The target is a winged helix-turn-helix domain-containing protein from Bacillaceae, possibly just one domain of it: MLVNETSTIPLSRIQFRLLHCLAVHNGRPVSKANLIKYAWGEEGFATKNALYVYINRLRQLVEKDVKRPKHILCLRKEGYILYPKH

The starting binder is an antibody Fv with heavy and light variable domains: VH: QVQLVQSGAEVKKPGSSVKVSCKASGGTISNLDIGWVRQAPGQGLEWVGSVFPLLGTTNYARKFQGRVTITADKSSNIAYMELTSLRFEDTAVYYCARQLMRNVLGIPLPNLGGMDVWGQGTTVTVSS VL: QSALTQPPSASGSPGQSVTISCTGTYNNIGGGLYVSWYQQHAGKVPKLMIFENNKRPSGVPDRFSGSKSGNTASLTVSGLQAEDEADYYCSSYNFQSERSVFGGGTKLTVL

A model of the two together, with the target as the first chain:
């Protein structure tokens, strides 16, 4: 339920869980496997490609330049990390 | 400074309904994450549910699903909890409380902290 | 679905330290989730003592501290005083159920 322009934007349930997982880890990396488990739950499944799609959707909401992200970064062999403000 | 003031005590018969109000001051209800907690006499705290008006979502404890409705009215700055089909075991003090949120990259994330501002409680007695 | 387990009672003498445990599961405590602690004196509304596992709200004395290891959170009250006699509750969020949950409570007695 993305709302255009200046309004508050509701996240999809998966986007919410991904951002929440990254935020509660307080700037520590979260593995792709753990992000998938956290966001899709025990009964859900997702590929790493599905995770990538949802991470990019989050970046479109929060990054000034999606091609050069500053907040949601992928760290090789470690997964994703959130830098909420700098 | 946010304050929450609740409606007065209620005495209800089994099978009826109760609607408890929680008026916010010092803040706008649509920006608050409001949780509801009850405490039966001599018992512990029990989470009932919550409303996040900013995100347009509500959540209810499984035990109350189908009997509880939690809403927020932006114009009056009041949150409501309605419990239907009352039973004797619903006799309790009902609290509203602000749940802490974190704004992460402009997105409010609920339930990341605790309940820091509490209403004074509303005693609901279910009696024949 | 998930329950938080607290001992029903705890006690200590003035000046001593008491630790109250709160045990859950990976989905509420062990998975990086935040734990909060509440103090409730008889007949009073609950008061937030600890949030985000180990942070104190303004006005809460530093003798109240929180920690978390694995699936267990702990509230430690050091320098125990008579006014610390109260009921203490832990709480956490469960992402699987998208619901908050409280522990059963611990009655702290100051001897």
């Amino acid at each position: 339920m993305l709302v255009n322009e200046t309004s508050t934007i509701p996240l999809s349930r998966i986007q919410f869980r991904l951002l929440h997982c990254l935020a509660v880890h307080n700037g520590r990396p979260v593995s792709k496997a753990n992000l998938i488990k956290y966001a899709w739950g025990e009964e859900g499944f997702a590929t790493k490609n599905a995770l990538y799609v949802y991470i990019n959707r989050l970046r479109q909401l929060v990054e000034k330049d999606v091609k050069r992200p500053k907040h949601i970064l992928c760290l090789r062999k470690e997964g994703y990390i959130l830098y909420p403000k700098h | 400074q946010v304050q929450l003031v609740q409606s007065g005590a209620e005495v209800k018969k089994p099978g009826s309904s109760v609607k408890v109000s929680c008026k916010a001051s010092g803040g706008t209800i649509s920006n608050l994450d409001i949780g509801w907690v009850r405490q039966a006499p001599g018992q512990g705290l029990e989470w009932v549910g919550s409303v996040f008006p900013l995100l347009g979502t509500t959540n209810y404890a499984r035990k109350f699903q189908g009997r509880v409705t939690i809403t927020a009215d932006k114009s009056s700055n009041i949150a409501y909890m309605e419990l239907t089909s009352l039973r004797f075991e619903d006799t309790a003090v009902y609290y509203c409380a602000r749940q802490l949120m974190r704004n992460v990259l402009g997105i409010p994330l609920p339930n990341l902290g605790g309940m820091d501002v509490w209403g004074q409680g509303t005693t609901v007695t279910v009696s024949s | 679905q998930s329950a938080l387990t607290q001992p029903p009672s705890a006690s200590g003498s003035p000046g001593q330290s008491v630790t109250i445990s709160c045990t859950g599961t990976y989905n509420n405590i062990g998975g990086g989730l935040y734990v909060s602690w509440y103090q409730q004196h008889a007949g009073k509304v609950p008061k937030l003592m600890i949030f985000e596992n180990n942070k104190r709200p303004s006005g809460v004395p530093d003798r109240f501290s929180g920690s978390k290891s694995g699936n267990t959170a702990s509230l430690t009250v050091s320098g125990l005083q008579a006014e610390d006699e109260a009921d203490y509750y832990c709480s956490s969020y469960n992402f699987q159920s998208e619901r908050s949950v409280f522990g059963g409570g611990t009655k702290l007695t100051v001897l």

Numbering runs sequentially along each chain, not by an antibody scheme. Binder residues are marked heavy or light, and unmarked residues belong to the target. Every structure and outcome here is a computed prediction, with nothing measured experimentally.

The site centres on a target helix carrying F16, R17, L19, H20, A23 and V24. In the starting model, CDR-H3 supplies most of the contact: heavy V104 rests on A23, heavy L105 on V62, H71 and P84, and heavy I107 on L11 and L19. Heavy L109 covers F16, L19 and H20, the backbone of heavy P110 hydrogen-bonds to H20, and heavy L112 meets H20 and V24. Outside this loop, heavy L55 touches F16 and light E98 forms a salt bridge with R17. Each mutant is made from and compared with the template, the best design so far.

What happens with heavy L105G plus light F95E? The mutant is predicted to be strongly deleterious. Glycine removes the side chain that lies against V62, H71 and P84, while glutamate puts a charge where light F95 in CDR-L3 grazes Y38. No reliable pose emerges. Lost hydrophobic packing is a plausible cause, though the two changes cannot be separated.

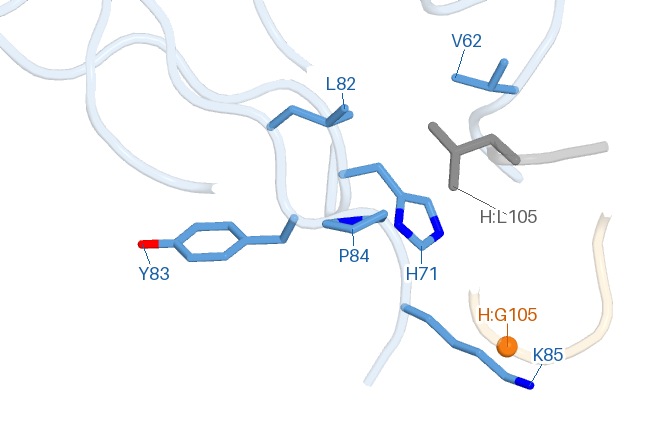
Heavy L105G is overlaid on the template's pose near V62, H71 and P84, with the old side chain gray, the new residue orange and the target's residues blue. These views use one predicted model apiece and draw its polar contacts as dashes; some don't hold up in repeat predictions, and the text doesn't count them.

How does heavy I107T fare alongside light F95I? This pair is predicted to be deleterious. Threonine still meets L11 and L19, and in a shifted pose light I95 reaches C21, V24, H25 and Y38. A smaller, more polar side chain may cover the two target leucines poorly, but either change could be responsible.

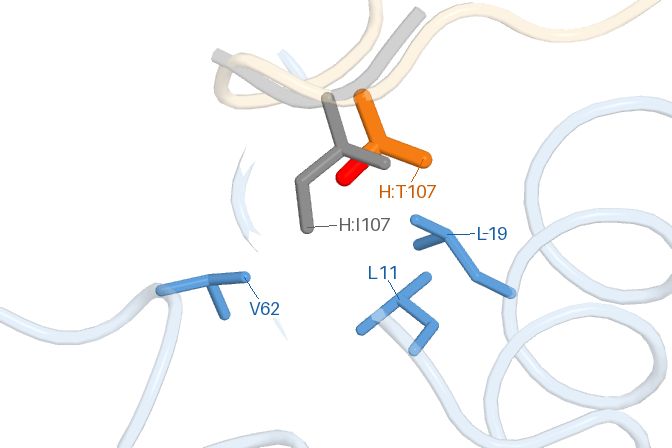
Heavy I107T is shown with L11, L19 and V62.

What do heavy F52R and light F95Y do together? The predicted effect is neutral, so the template stays. Heavy position 52, in CDR-H2, has no lasting contact with either side chain. The pose shifts, light Y95 settles against C21, V24, H25 and Y38, and heavy V104 picks up L19. These added contacts bring no evident advantage.

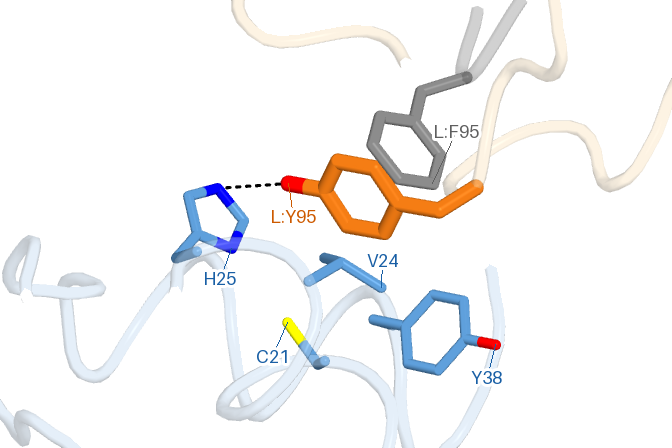
Light F95Y appears beside C21, V24, H25 and Y38, with the old binder overlaid on the new pose.

What follows from heavy L109R? A strongly deleterious effect is predicted. Leucine lies across F16, L19 and H20, whereas the arginine mutant cannot be placed with confidence. This largely nonpolar patch probably offers too little compensation for burying a charge.

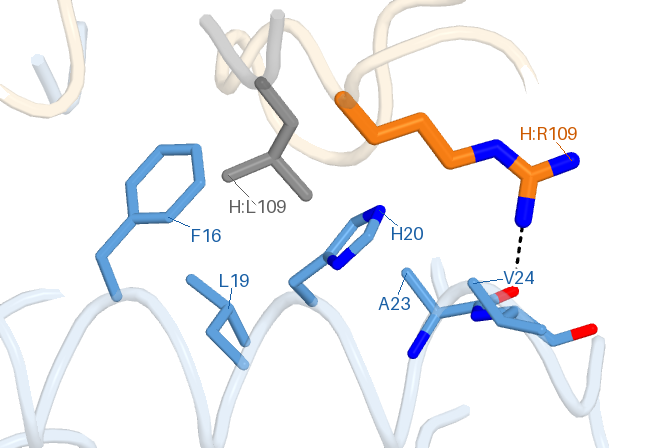
Heavy L109R is shown near F16, L19 and H20.

How does heavy I107Y with light L33M compare? It is predicted to be beneficial, and both changes enter the template. In a shifted pose, tyrosine keeps the contacts with L11 and L19, extends to I9 and hydrogen-bonds to the I9 backbone. Its ring suits the aliphatic surface, and its hydroxyl offers a polar partner. Light position 33, in CDR-L1, makes no consistent contact before or after, so tyrosine is the likelier contributor, though the pair does not establish that.

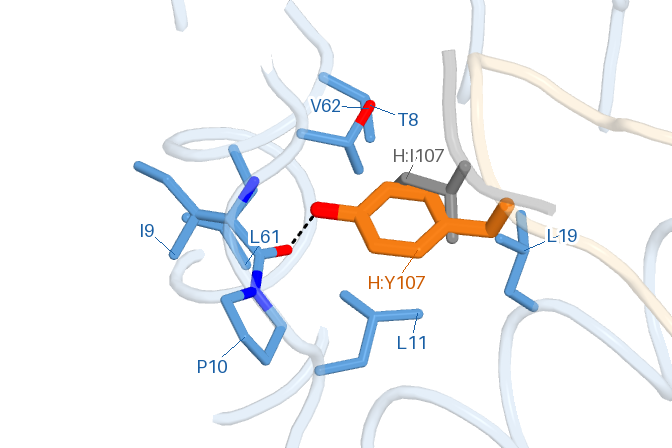
Heavy I107Y is shown with I9, L11 and L19.

What is the effect of light Y26W/G30L? These CDR-L1 changes are predicted to be neutral and are not kept. Light position 26 stays without a stable contact, while light L30 gains one with N34. As the pose moves, light Q96 forms a backbone hydrogen bond to R17 and light E98 a salt bridge with R13. The contacts do not explain the lack of gain.

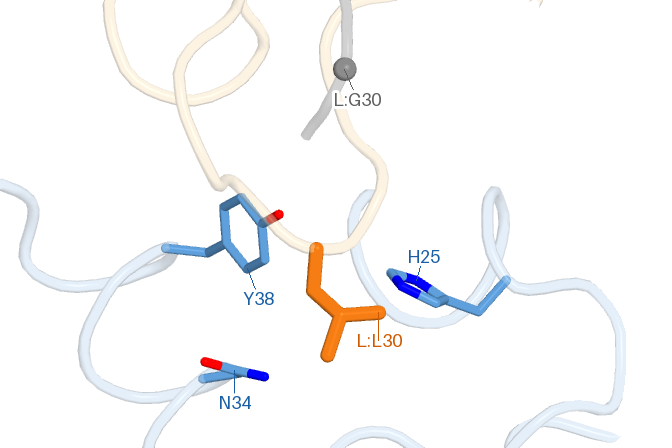
Light G30L appears near H25, N34 and Y38, with the old binder overlaid on the new pose.

What does heavy V104G do? This single change is predicted to be highly deleterious. Valine sits against A23, and without it the model finds no dependable pose. Glycine both removes a nonpolar contact and frees the backbone, and either could unsettle CDR-H3.

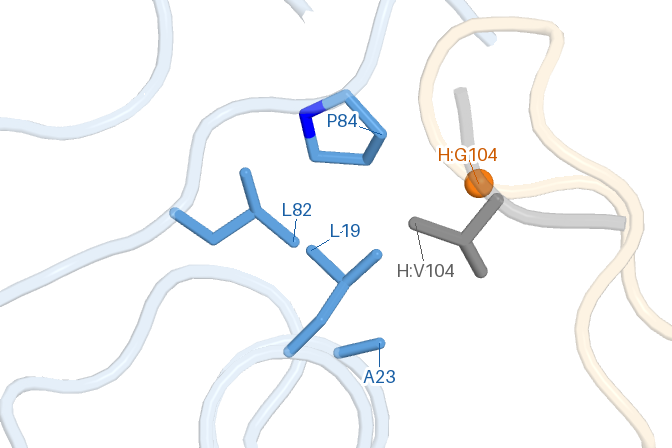
Heavy V104G is shown with L19, A23, L82 and P84.

How does the template respond to heavy Y107E? The prediction is strongly deleterious. Tyrosine covers I9, L11 and L19 and bonds to the I9 backbone, but glutamate yields no trustworthy complex. A carboxylate is probably a poor substitute for a ring among these hydrophobic residues.

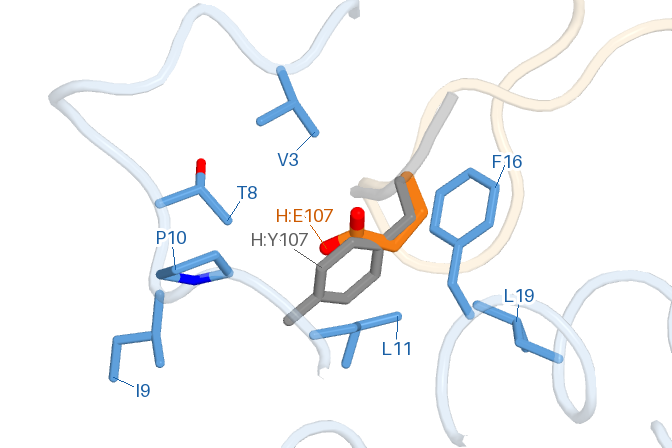
Heavy Y107E is drawn beside I9, L11, F16 and L19.

What comes of light G30K/F95Y? The combination is predicted to be neutral, leaving the template unchanged. Lysine, like the glycine it replaces, finds no steady partner. Light F95 already lies against V24 and Y38 in this template, and tyrosine does the same, suggesting that either ring serves. Light Y34 also gains a contact with V24.

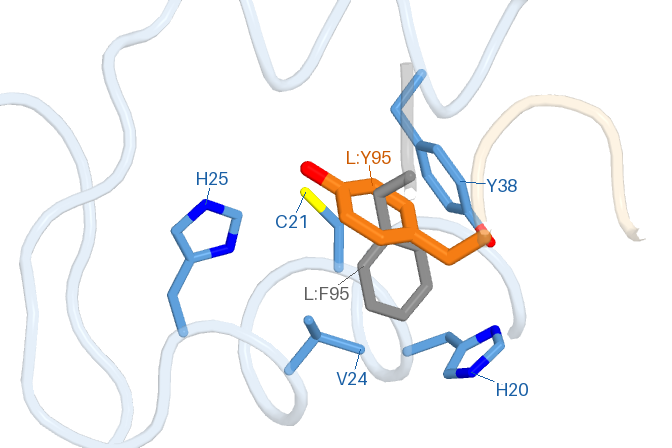
Light F95Y is shown with V24, H25 and Y38.

What about heavy L105M/G106K? This mutant is predicted to be deleterious. Methionine retains leucine's contacts with V62, H71 and P84, and lysine brushes E5 where glycine has no persistent contact. The contacts alone do not account for the loss. Methionine may fit less snugly, or the loop may need glycine's backbone freedom.

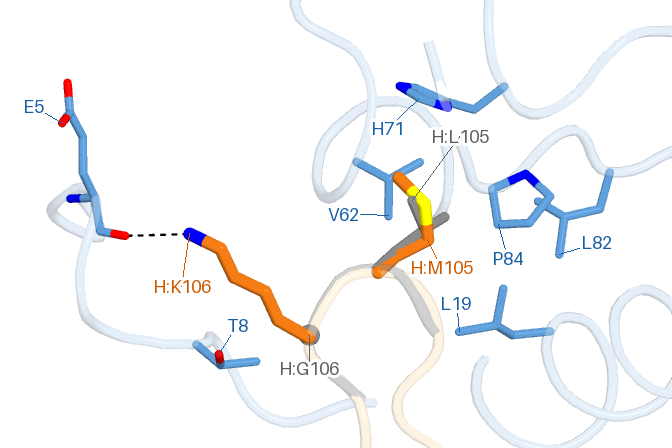
Heavy L105M/G106K is shown with E5, V62, H71 and P84.

Where does heavy L105R with light F95Y leave the design? The pair is predicted to be severely deleterious. With no credible pose, neither new side chain can be assigned contacts. Since light F95Y appears in neutral mutants, suspicion falls on arginine, which brings a long, charged side chain to leucine's place against V62, H71 and P84.

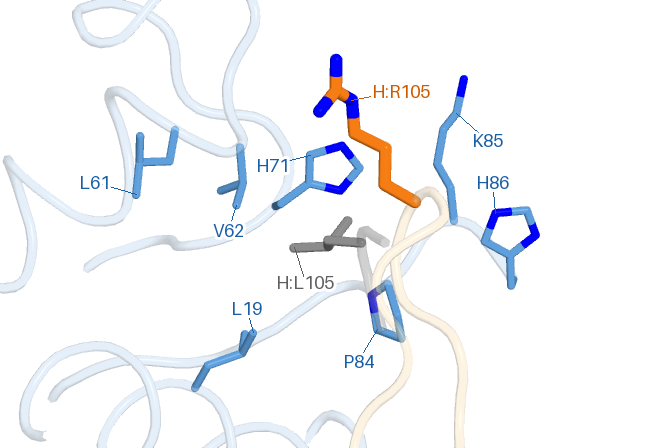
Heavy L105R is overlaid on the template's pose near V62, H71 and P84.

What results from heavy L109M/L112K? A beneficial effect is predicted, and this mutant becomes the template. Methionine preserves the packing against F16, L19 and H20, while lysine only skims V24, which heavy L112 contacts more fully. A flexible, uncharged side chain may fit the helix better at heavy 109, and heavy 112 may be exposed enough to favor a polar one. Neither change is tested alone.

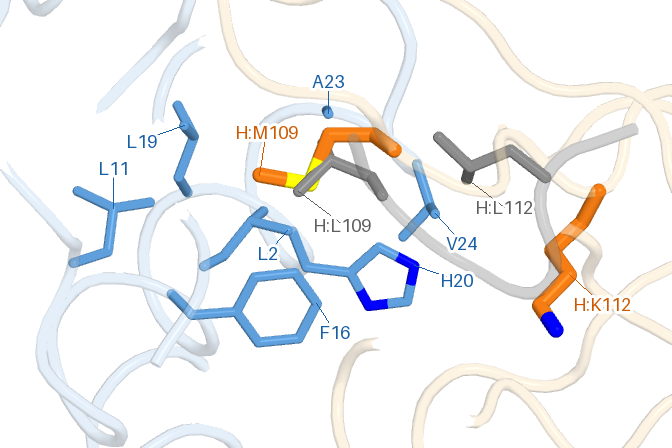
Heavy L109M/L112K is shown with F16, L19, H20 and V24.

How do heavy L105T and light G30D perform? Together they are predicted to be strongly deleterious. Threonine keeps V62 and H71 but loses P84, and light position 30 still has no regular contact. New packing of heavy V104 against L82 and heavy Y107 against V62 does not compensate. Threonine is probably too short and polar to replace leucine, although aspartate may also contribute.

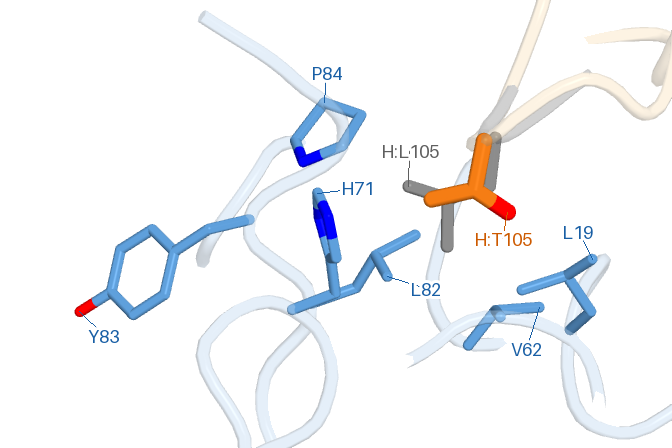
Heavy L105T is drawn with V62, H71, L82 and P84.

What happens with heavy L105P alone? It is predicted to be highly deleterious. Leucine's contacts with V62, H71 and P84 give way to an uncertain pose. Proline has less reach and constrains the backbone, so it may spoil both the packing and the shape of the loop.

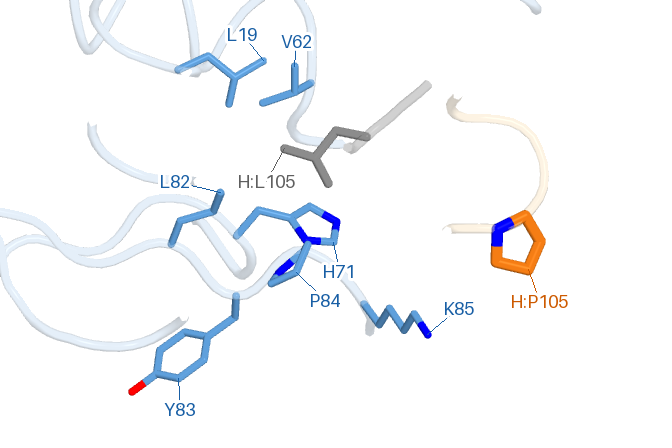
Heavy L105P is overlaid on the template's pose beside V62, H71 and P84.

How does heavy Y107V turn out? Valine here is predicted to be strongly deleterious. It still touches L11 and L19 and adds F16, but the hydrogen bond to the I9 backbone disappears. Hydrophobicity alone seems unable to replace tyrosine's size and bonding ability.

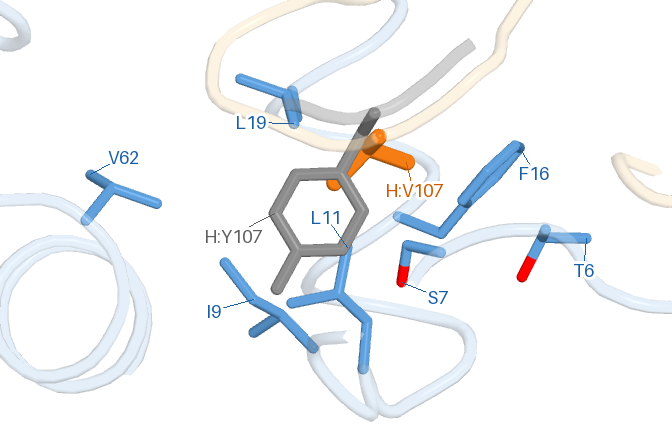
Heavy Y107V is shown with I9, L11, F16 and L19.

What does heavy K112H bring? The change is predicted to be beneficial and joins the template. Lysine grazes V24, while histidine lightly touches both H20 and V24. Such faint contacts explain little, but a compact, mostly uncharged ring may suit this spot better than a long cation.

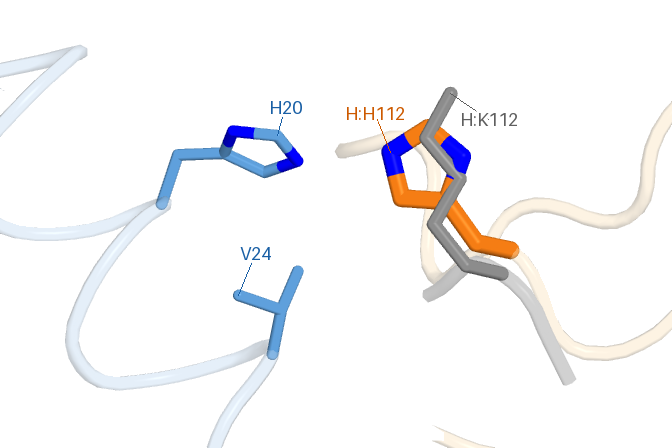
Heavy K112H is shown with H20 and V24.

The best design overall carries heavy I107Y/L109M/L112H and light L33M. It is predicted to be far better than the start, with a confidently modelled interface: VH: QVQLVQSGAEVKKPGSSVKVSCKASGGTISNLDIGWVRQAPGQGLEWVGSVFPLLGTTNYARKFQGRVTITADKSSNIAYMELTSLRFEDTAVYYCARQLMRNVLGYPMPNHGGMDVWGQGTTVTVSS VL: QSALTQPPSASGSPGQSVTISCTGTYNNIGGGMYVSWYQQHAGKVPKLMIFENNKRPSGVPDRFSGSKSGNTASLTVSGLQAEDEADYYCSSYNFQSERSVFGGGTKLTVL

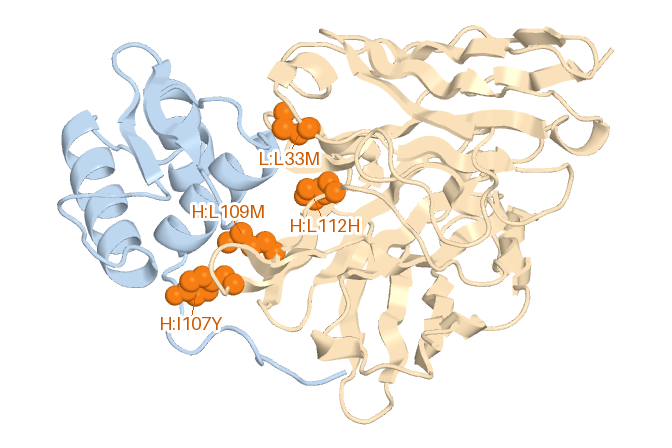
The whole final complex shows the target in pale blue and the binder in pale orange, with side chains that differ from the start as orange spheres.

Against this target, the predictions favor a largely hydrophobic CDR-H3. They prefer valine to glycine at heavy 104, against L19 and A23, and leucine at heavy 105, against V62 and H71. Heavy 107 does best as tyrosine, which in the final model covers S7, I9, L11 and L19 and bonds to the I9 backbone. Heavy 109 suits a nonpolar side chain over F16, L19 and H20, with methionine there and histidine at heavy 112 the best combination tried. Heavy G106 and heavy P110 add backbone hydrogen bonds to S7 and H20, respectively.

The light chain completes the modelled interface. Light M33 lies against V24 and H25, light G32 and light Y34 bond to N26, light Y93 to Y38 and light Q96 to K37, and light E98 pairs with R17. Extra contacts on this side do not by themselves ensure a predicted gain. The predictions argue against charged side chains at heavy 105, 107 and 109, against shrinking heavy 104, 105 or 107, and against proline at heavy 105.